The target is the sHSP domain of Arabidopsis thaliana AT-rich interactive domain-containing protein 3: VTVVDVGPPADWVKINVQRTQDCFEVYALVPGLVREEVRVQSDPAGRLVISGEPENPMNPWGATPFKKVVSLPTRIDPHHTSAVVTLNGQLFVRVPLEQLE

The starting binder is an antibody Fv: VH: QVQLVQSGAEVKKPGASVKVSCKAFGYTSTNYFIHWVRQAPGQGLEWVGWIKMKNGITNYAQKFQGRVTMTRDTSISTAYMELSRLRSDDTAVYYCARDGSGLFALDIWGQGTMVTVSS VL: DIQMTQSPSSVSASVGDRVTIACRASESINTYLNWYQQRPGKAPQLLIYAGSKLASGVPSRFSGSGSGTDFTLTINSLQPEDFATYYCQQLDLASGTFGGGTKLEIK

Computed backbone of the complex, before any changes:
Amino acid sequence: VTVVDVGPPADWVKINVQRTQDCFEVYALVPGLVREEVRVQSDPAGRLVISGEPENPMNPWGATPFKKVVSLPTRIDPHHTSAVVTLNGQLFVRVPLEQLE
Amino acid sequence: QVQLVQSGAEVKKPGASVKVSCKAFGYTSTNYFIHWVRQAPGQGLEWVGWIKMKNGITNYAQKFQGRVTMTRDTSISTAYMELSRLRSDDTAVYYCARDGSGLFALDIWGQGTMVTVSS
Amino acid sequence: DIQMTQSPSSVSASVGDRVTIACRASESINTYLNWYQQRPGKAPQLLIYAGSKLASGVPSRFSGSGSGTDFTLTINSLQPEDFATYYCQQLDLASGTFGGGTKLEIK
């Protein structure tokens, strides 16, 4: 698993990836952001793009626009990727593996 | 062999709180979600929210945000749902149900817990 | 929140009949669509997940189809044990909205 910034570095966005039997669980710190300020996109090749557009200038964490590309080691199902932002500012993404026929 | 067993029926007055438990048997992993779903008498199913058993992360339906708290104790494989500031339209059977890894579906359901709110 | 509209609200049918129940989402839910059967006084049971996949132990007379916003549950050759209430559900991390239910009654 690799994580790279597109554009300015956003070291404050810490990303953790955990593998379960059937999916990847991805956690990203996005303090002070709400779900509407964060976009999650993916493709079947295992690329997961997490980007944020902070709208609140009073964000005490100094959050700025960011774009992270997470390269997962397997093919995934982007149509069933799902995400939420928790109350403590964590983005939680469930990324199911691609089902083979 | 996997089953969910819920705590017994509760009768509460308006303004009180209720805490319902849901114990999992025959499953040793914590890598699943417990959802809570309620059903008022003669009515349909209404989703309340979920808790991830491994780390306690939760998400609640907006209607219940601020009144519901979900917790768990992994040492006894038990999830809890607490609903506060009860009112008569909270009278319902409350179900817990499992969302196992990779399904996006509620494949195992508890037997339900009747919560009656009356003055 | 996503709204799920289920139709009809009730249907009367005979053993051996074919019944189709519809479910419409207020926005695209891809294939995040489940179907449940609930017999009177019992907890719901999963029938179909991911729009069309049969849950373990579910007879092949049940089938699900659709994607996006429009989904159907079809029961071929009704059996006496099929007279129950059926619910569709959209389920992802953000929400788990149920349809209003369809009561299937013996004619």

The site spans a strand surface bearing E25, Y27, S82, V84, T86, F92 and R94, and loops that include T20, D22, H79, H80 and Q99. Binder residues are marked VH or VL, target residues are unmarked, and numbering runs sequentially along each chain. All structures and binding outcomes here are computed, and none has been measured. The starting Fv serves as the current lead until a variant improves on it.

The first variant is VH K54H + VL N30L. VH K54 grazes Q18, and VL N30 hydrogen-bonds to the H79 backbone. The variant is predicted to lose much of its affinity. No reliable complex emerges, so contacts cannot explain the loss or assign it to either edit.

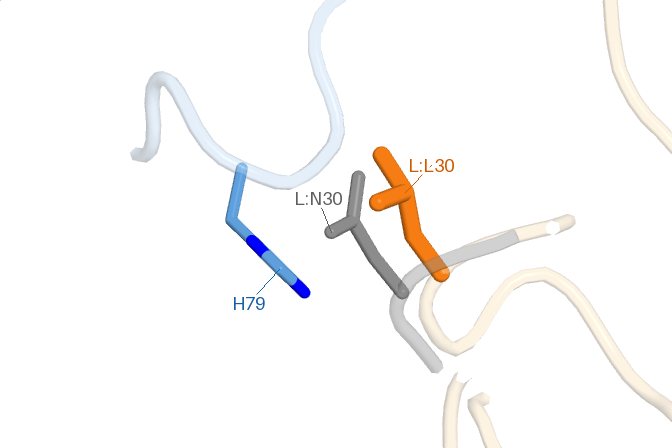
VL N30L beside H79, with the old side chain gray, the new one orange and target residues blue. Each close-up shows one of several predicted models, with close polar atoms joined by dashes; the discussion ignores those that don't recur across predictions.

VL L93S replaces a CDR-L3 leucine that rests on S82, F92 and R94 and bonds to S82 through its backbone. In this binder, the edit reduces predicted binding. Serine keeps the S82 contacts but reaches neither F92 nor R94, and VH K52 also leaves F92. Lost nonpolar cover probably outweighs the contacts gained elsewhere.

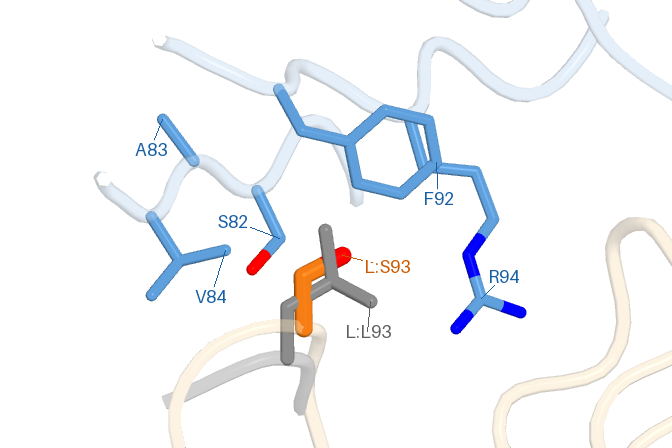
VL L93S with S82, A83, V84, F92 and R94.

Next comes VH K52W + VH G100W + VL Y32L. VH K52 forms a salt bridge with E25 and lies against F92, VH G100 skims R94, and VL Y32 rests on H80 while bonding to the H80 and T81 backbones. Modelled binding is greatly weakened relative to the current lead. The Fv finds no dependable placement. The tryptophans may crowd the interface, but no edit is isolated.

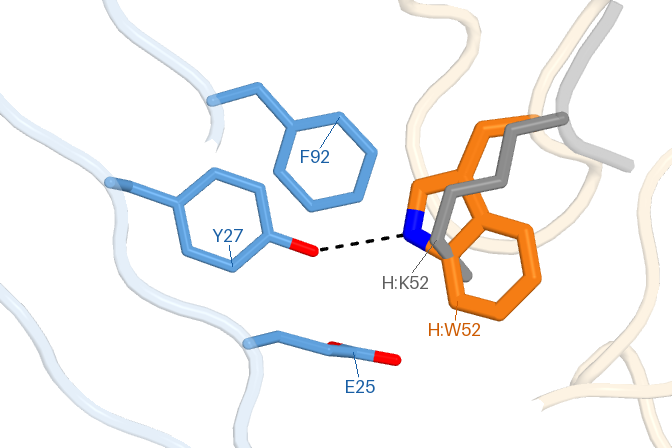
VH K52W with E25, Y27 and F92.

VH G102D + VH L103D + VL Y32R alters that same tyrosine and two CDR-H3 residues that brush R94, the glycine also brushing D22. Set against the current lead, the variant is predicted to bind about equally well. VH D102 bonds to T20 and the Q21 and D22 backbones, the VH D103 backbone bonds to R94, and VL R32 bonds to the H79 and T81 backbones. Repulsion between VH D102 and target D22 may offset the gains.

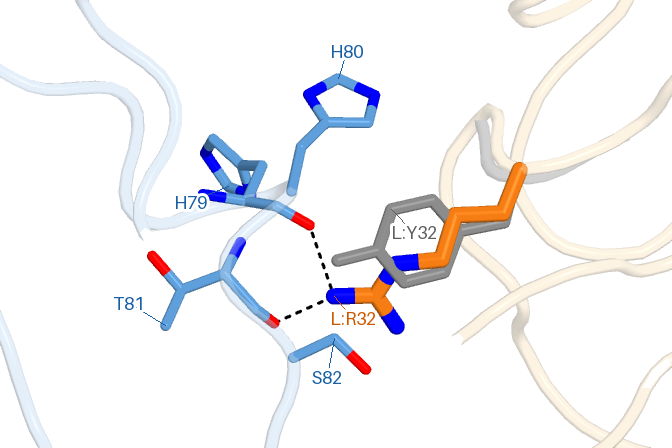
VL Y32R with H79, H80, T81 and S82.

VH K52H + VH K54H replaces the CDR-H2 lysines that pair with E25 and graze Q18, respectively. The edits are expected to leave binding much as it is. VH H52 hydrogen-bonds to E25 and still meets F92, while VH H54 remains marginal. A hydrogen bond with close packing can apparently stand in for the salt bridge. Tolerance of VH K54H here also casts suspicion on VL N30L in the first variant.

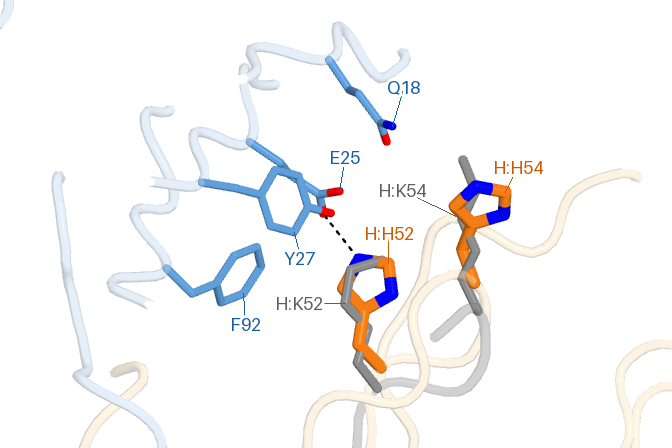
VH K52H + VH K54H with Q18, E25, Y27 and F92.

VH L103I + VL G51A changes a leucine in glancing contact with R94 and a CDR-L2 glycine with no lasting target contact. The variant is predicted to keep roughly the affinity of the current lead. Isoleucine only skims R94 and alanine stays off the target, consistent with conservative changes at lightly engaged positions.

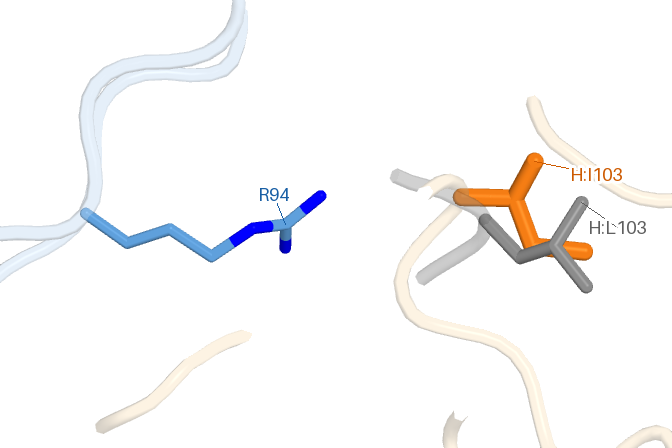
VH L103I beside R94.

VH K52F removes the charge from the position that meets E25 and F92. In this binder, the edit does not appreciably alter computed binding. The ring lies against both residues, while VH K54 now forms a salt bridge with E25 and bonds to Q18, which may compensate.

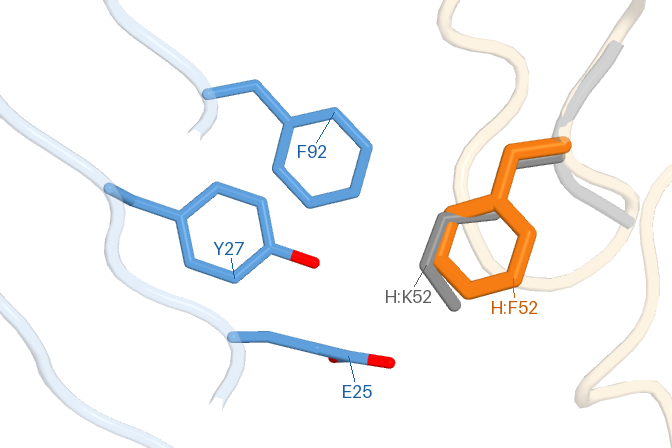
VH K52F with E25, Y27 and F92.

VH I57F + VL N30G + VL Y32N changes a CDR-H2 isoleucine lying on Y27 and T86, and the CDR-L1 residues that bond to the backbone from H79 to T81. Predicted binding is weakened relative to the current lead. VH F57 additionally reaches Q90 and F92, but VL G30 loses contact and VL N32 merely rests on H80. The lost backbone bonds are a plausible cause, although the bulkier phenylalanine could contribute.

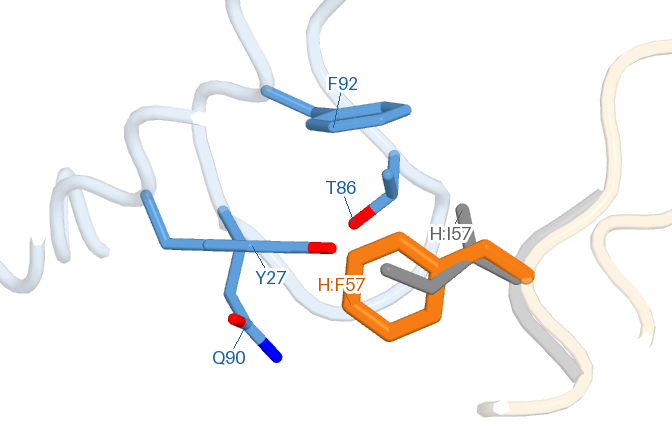
VH I57F with Y27, T86, Q90 and F92.

VH K52N + VL Y32G + VL A94S edits the partner of E25, the tyrosine on H80, and a CDR-L3 alanine that brushes S82 and V84. Set against the current lead, the variant is modelled as a roughly equivalent binder. VH N52 hydrogen-bonds to E25, while VL G32 and VL S94 make only faint contact. New contacts from VH S101 to C23 and R94, and from VH Y60 to L87, may make up for the missing tyrosine.

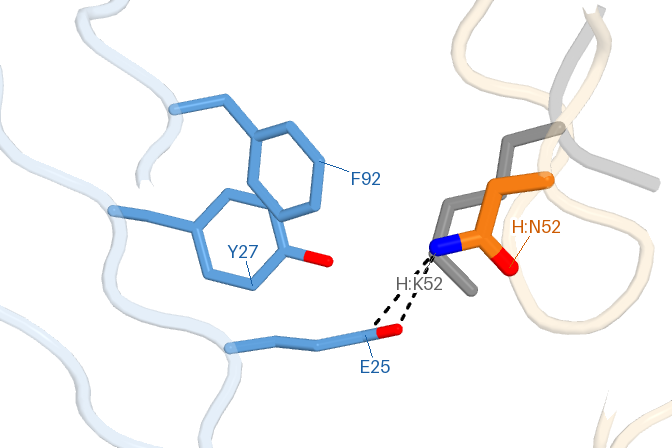
VH K52N with E25, Y27 and F92.

VH N55M + VH G100W replaces an asparagine bonded to Y27 and the glycine beside R94. The pair is expected to weaken binding severely. No trustworthy complex is obtained. Both variants containing VH G100W fare badly, suggesting little room at this point in CDR-H3, though methionine also gives up the amide suited to bonding Y27.

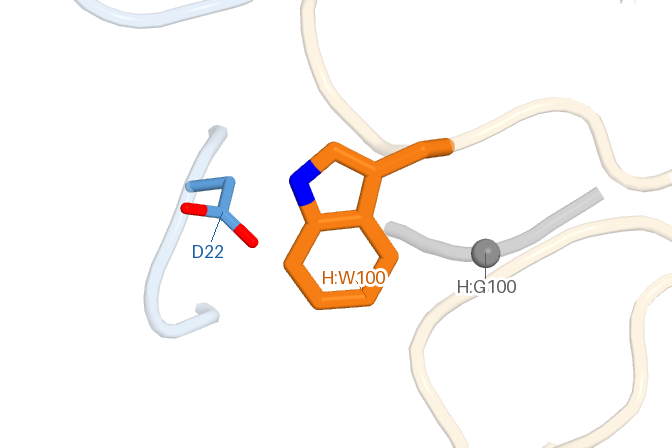
VH G100W beside D22.

VL T31N + VL K53Q + VL A94L alters the hydrogen-bond partners of H80 and Q99, respectively, and the alanine near S82 and V84. The variant is predicted to lose affinity sharply. There is no reliable arrangement to interpret. Leucine may be too large where serine was tolerated, but either polar edit could also be responsible.

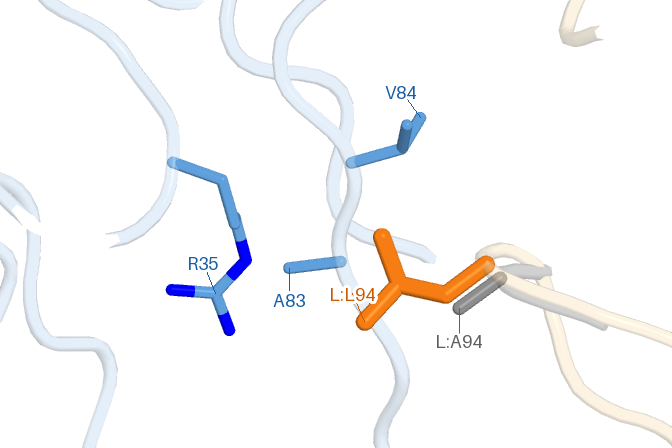
VL A94L with R35, A83 and V84.

VH I57L + VL Y32K revisits the isoleucine on Y27 and T86 and the tyrosine on H80 and T81. In this binder, the pair greatly boosts predicted binding, and the variant becomes the current lead. VH L57 trades Y27 for F92, VL K32 keeps the H80 packing and the T81 backbone bond, and VH L103 now settles against H80 and Q99. Better nonpolar fit around F92 and H80 may explain the gain, which cannot be credited to either edit alone.

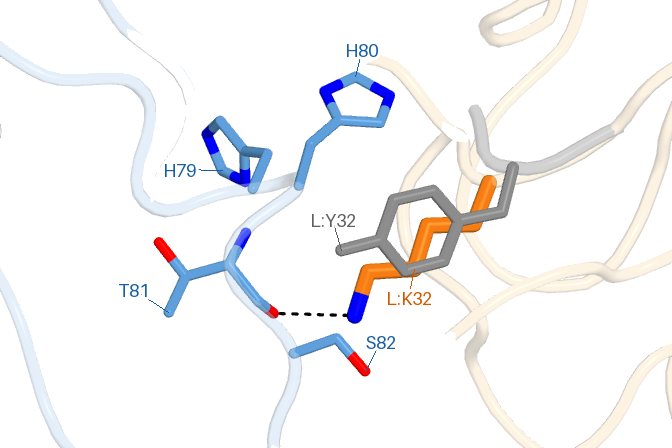
VL Y32K with H79, H80, T81 and S82.

On this background, VH W50V + VH D99Y + VL K32F replaces a tryptophan on F92, the aspartate paired with R94, and the new lysine on H80 and T81. Computed binding is far weaker than that of the current lead. The complex is too uncertain to read, but shrinking an aromatic partner of F92 and removing the countercharge to R94 are both plausible costs.

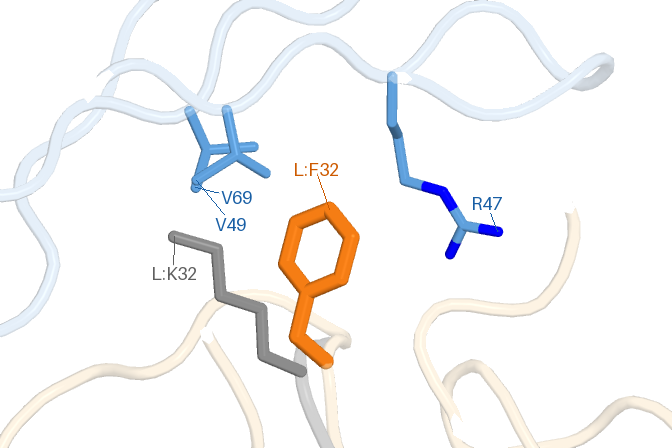
VL K32F with R47, V49 and V69, the earlier binder superimposed on the variant's pose.

VH K52Y + VH L103V + VH F104Q changes the lysine on E25 and F92, the leucine now on H80, P96 and Q99, and a phenylalanine on S82 and R94. Set against the current lead, the variant is a stronger predicted binder and takes its place. VH Y52 hydrogen-bonds to E25 while covering F92, VH V103 retains H80 and Q99, and VH Q104 bonds to S82 while lying along R94. Combining hydrogen bonds with packing may help, though the individual contributions are unresolved.

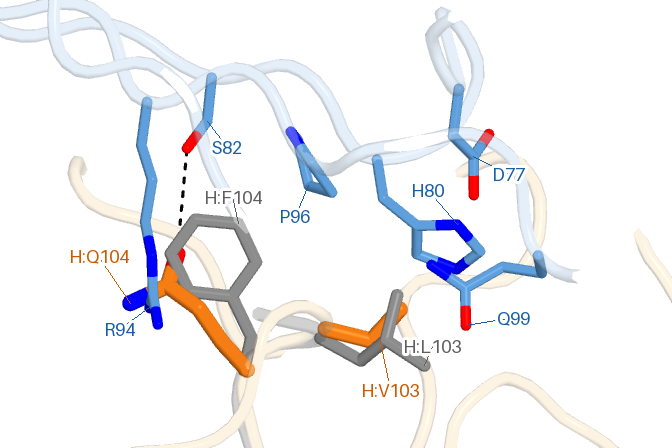
VH L103V + VH F104Q with D77, H80, S82, R94, P96 and Q99.

VH Q104P then replaces the glutamine that contacts S82 and R94. The edit is expected to improve binding slightly, and it is kept. Proline stays against R94, but the S82 bond disappears, as does a contact between VH W50 and target V84. The contacts do not explain the gain; proline may stiffen CDR-H3 in a suitable shape.

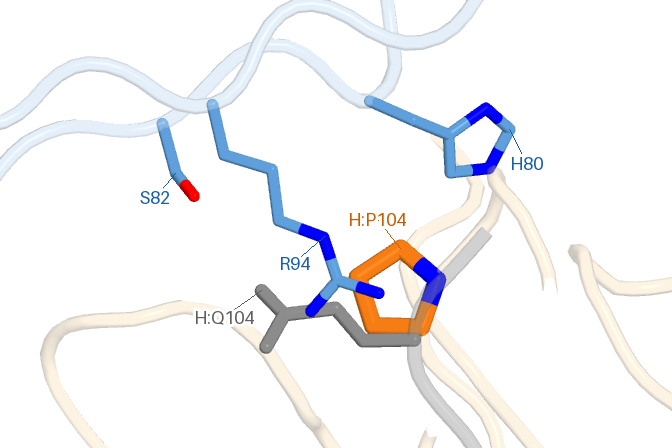
VH Q104P with H80, S82 and R94.

The best design overall, predicted to bind far better than the start and with a confidently modelled interface, carries VH K52Y + VH I57L + VH L103V + VH F104P + VL Y32K: VH: QVQLVQSGAEVKKPGASVKVSCKAFGYTSTNYFIHWVRQAPGQGLEWVGWIYMKNGLTNYAQKFQGRVTMTRDTSISTAYMELSRLRSDDTAVYYCARDGSGVPALDIWGQGTMVTVSS VL: DIQMTQSPSSVSASVGDRVTIACRASESINTKLNWYQQRPGKAPQLLIYAGSKLASGVPSRFSGSGSGTDFTLTINSLQPEDFATYYCQQLDLASGTFGGGTKLEIK

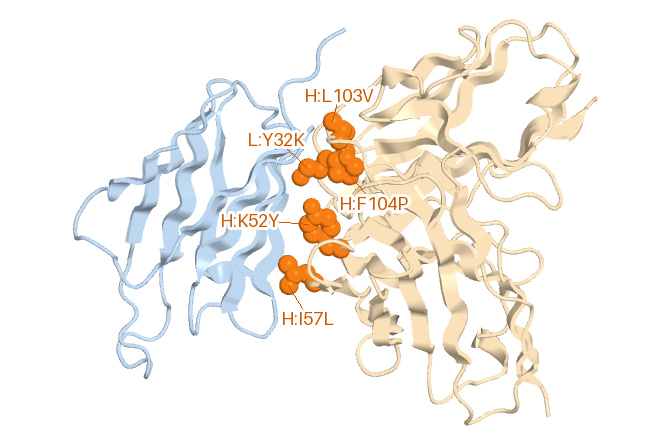
The final complex, with the target pale blue, the binder pale orange and side chains that differ from the start as orange spheres.

The predictions favor a binder that surrounds F92 with aromatic and aliphatic side chains, here VH F33, VH W50, VH Y52, VH L57 and VL L93, and answers R94 with the carboxylate of VH D99. Of these, VL L93 has the most direct support. VH position 52 accepts varied side chains, with E25 keeping a polar partner there or at VH K54 in each tolerated case. Around H80, the favored arrangement is lysine at VL 32, polar residues at VL 30 and VL 31, and an aliphatic residue at VH 103. VH 104 needs no aromatic ring, and proline is slightly preferred to glutamine. The predictions argue against shortening VL L93 to serine and, less certainly because the edits came in groups, against bulk at VH 100 or VL 94 and against replacing VL N30, VH W50 or VH D99.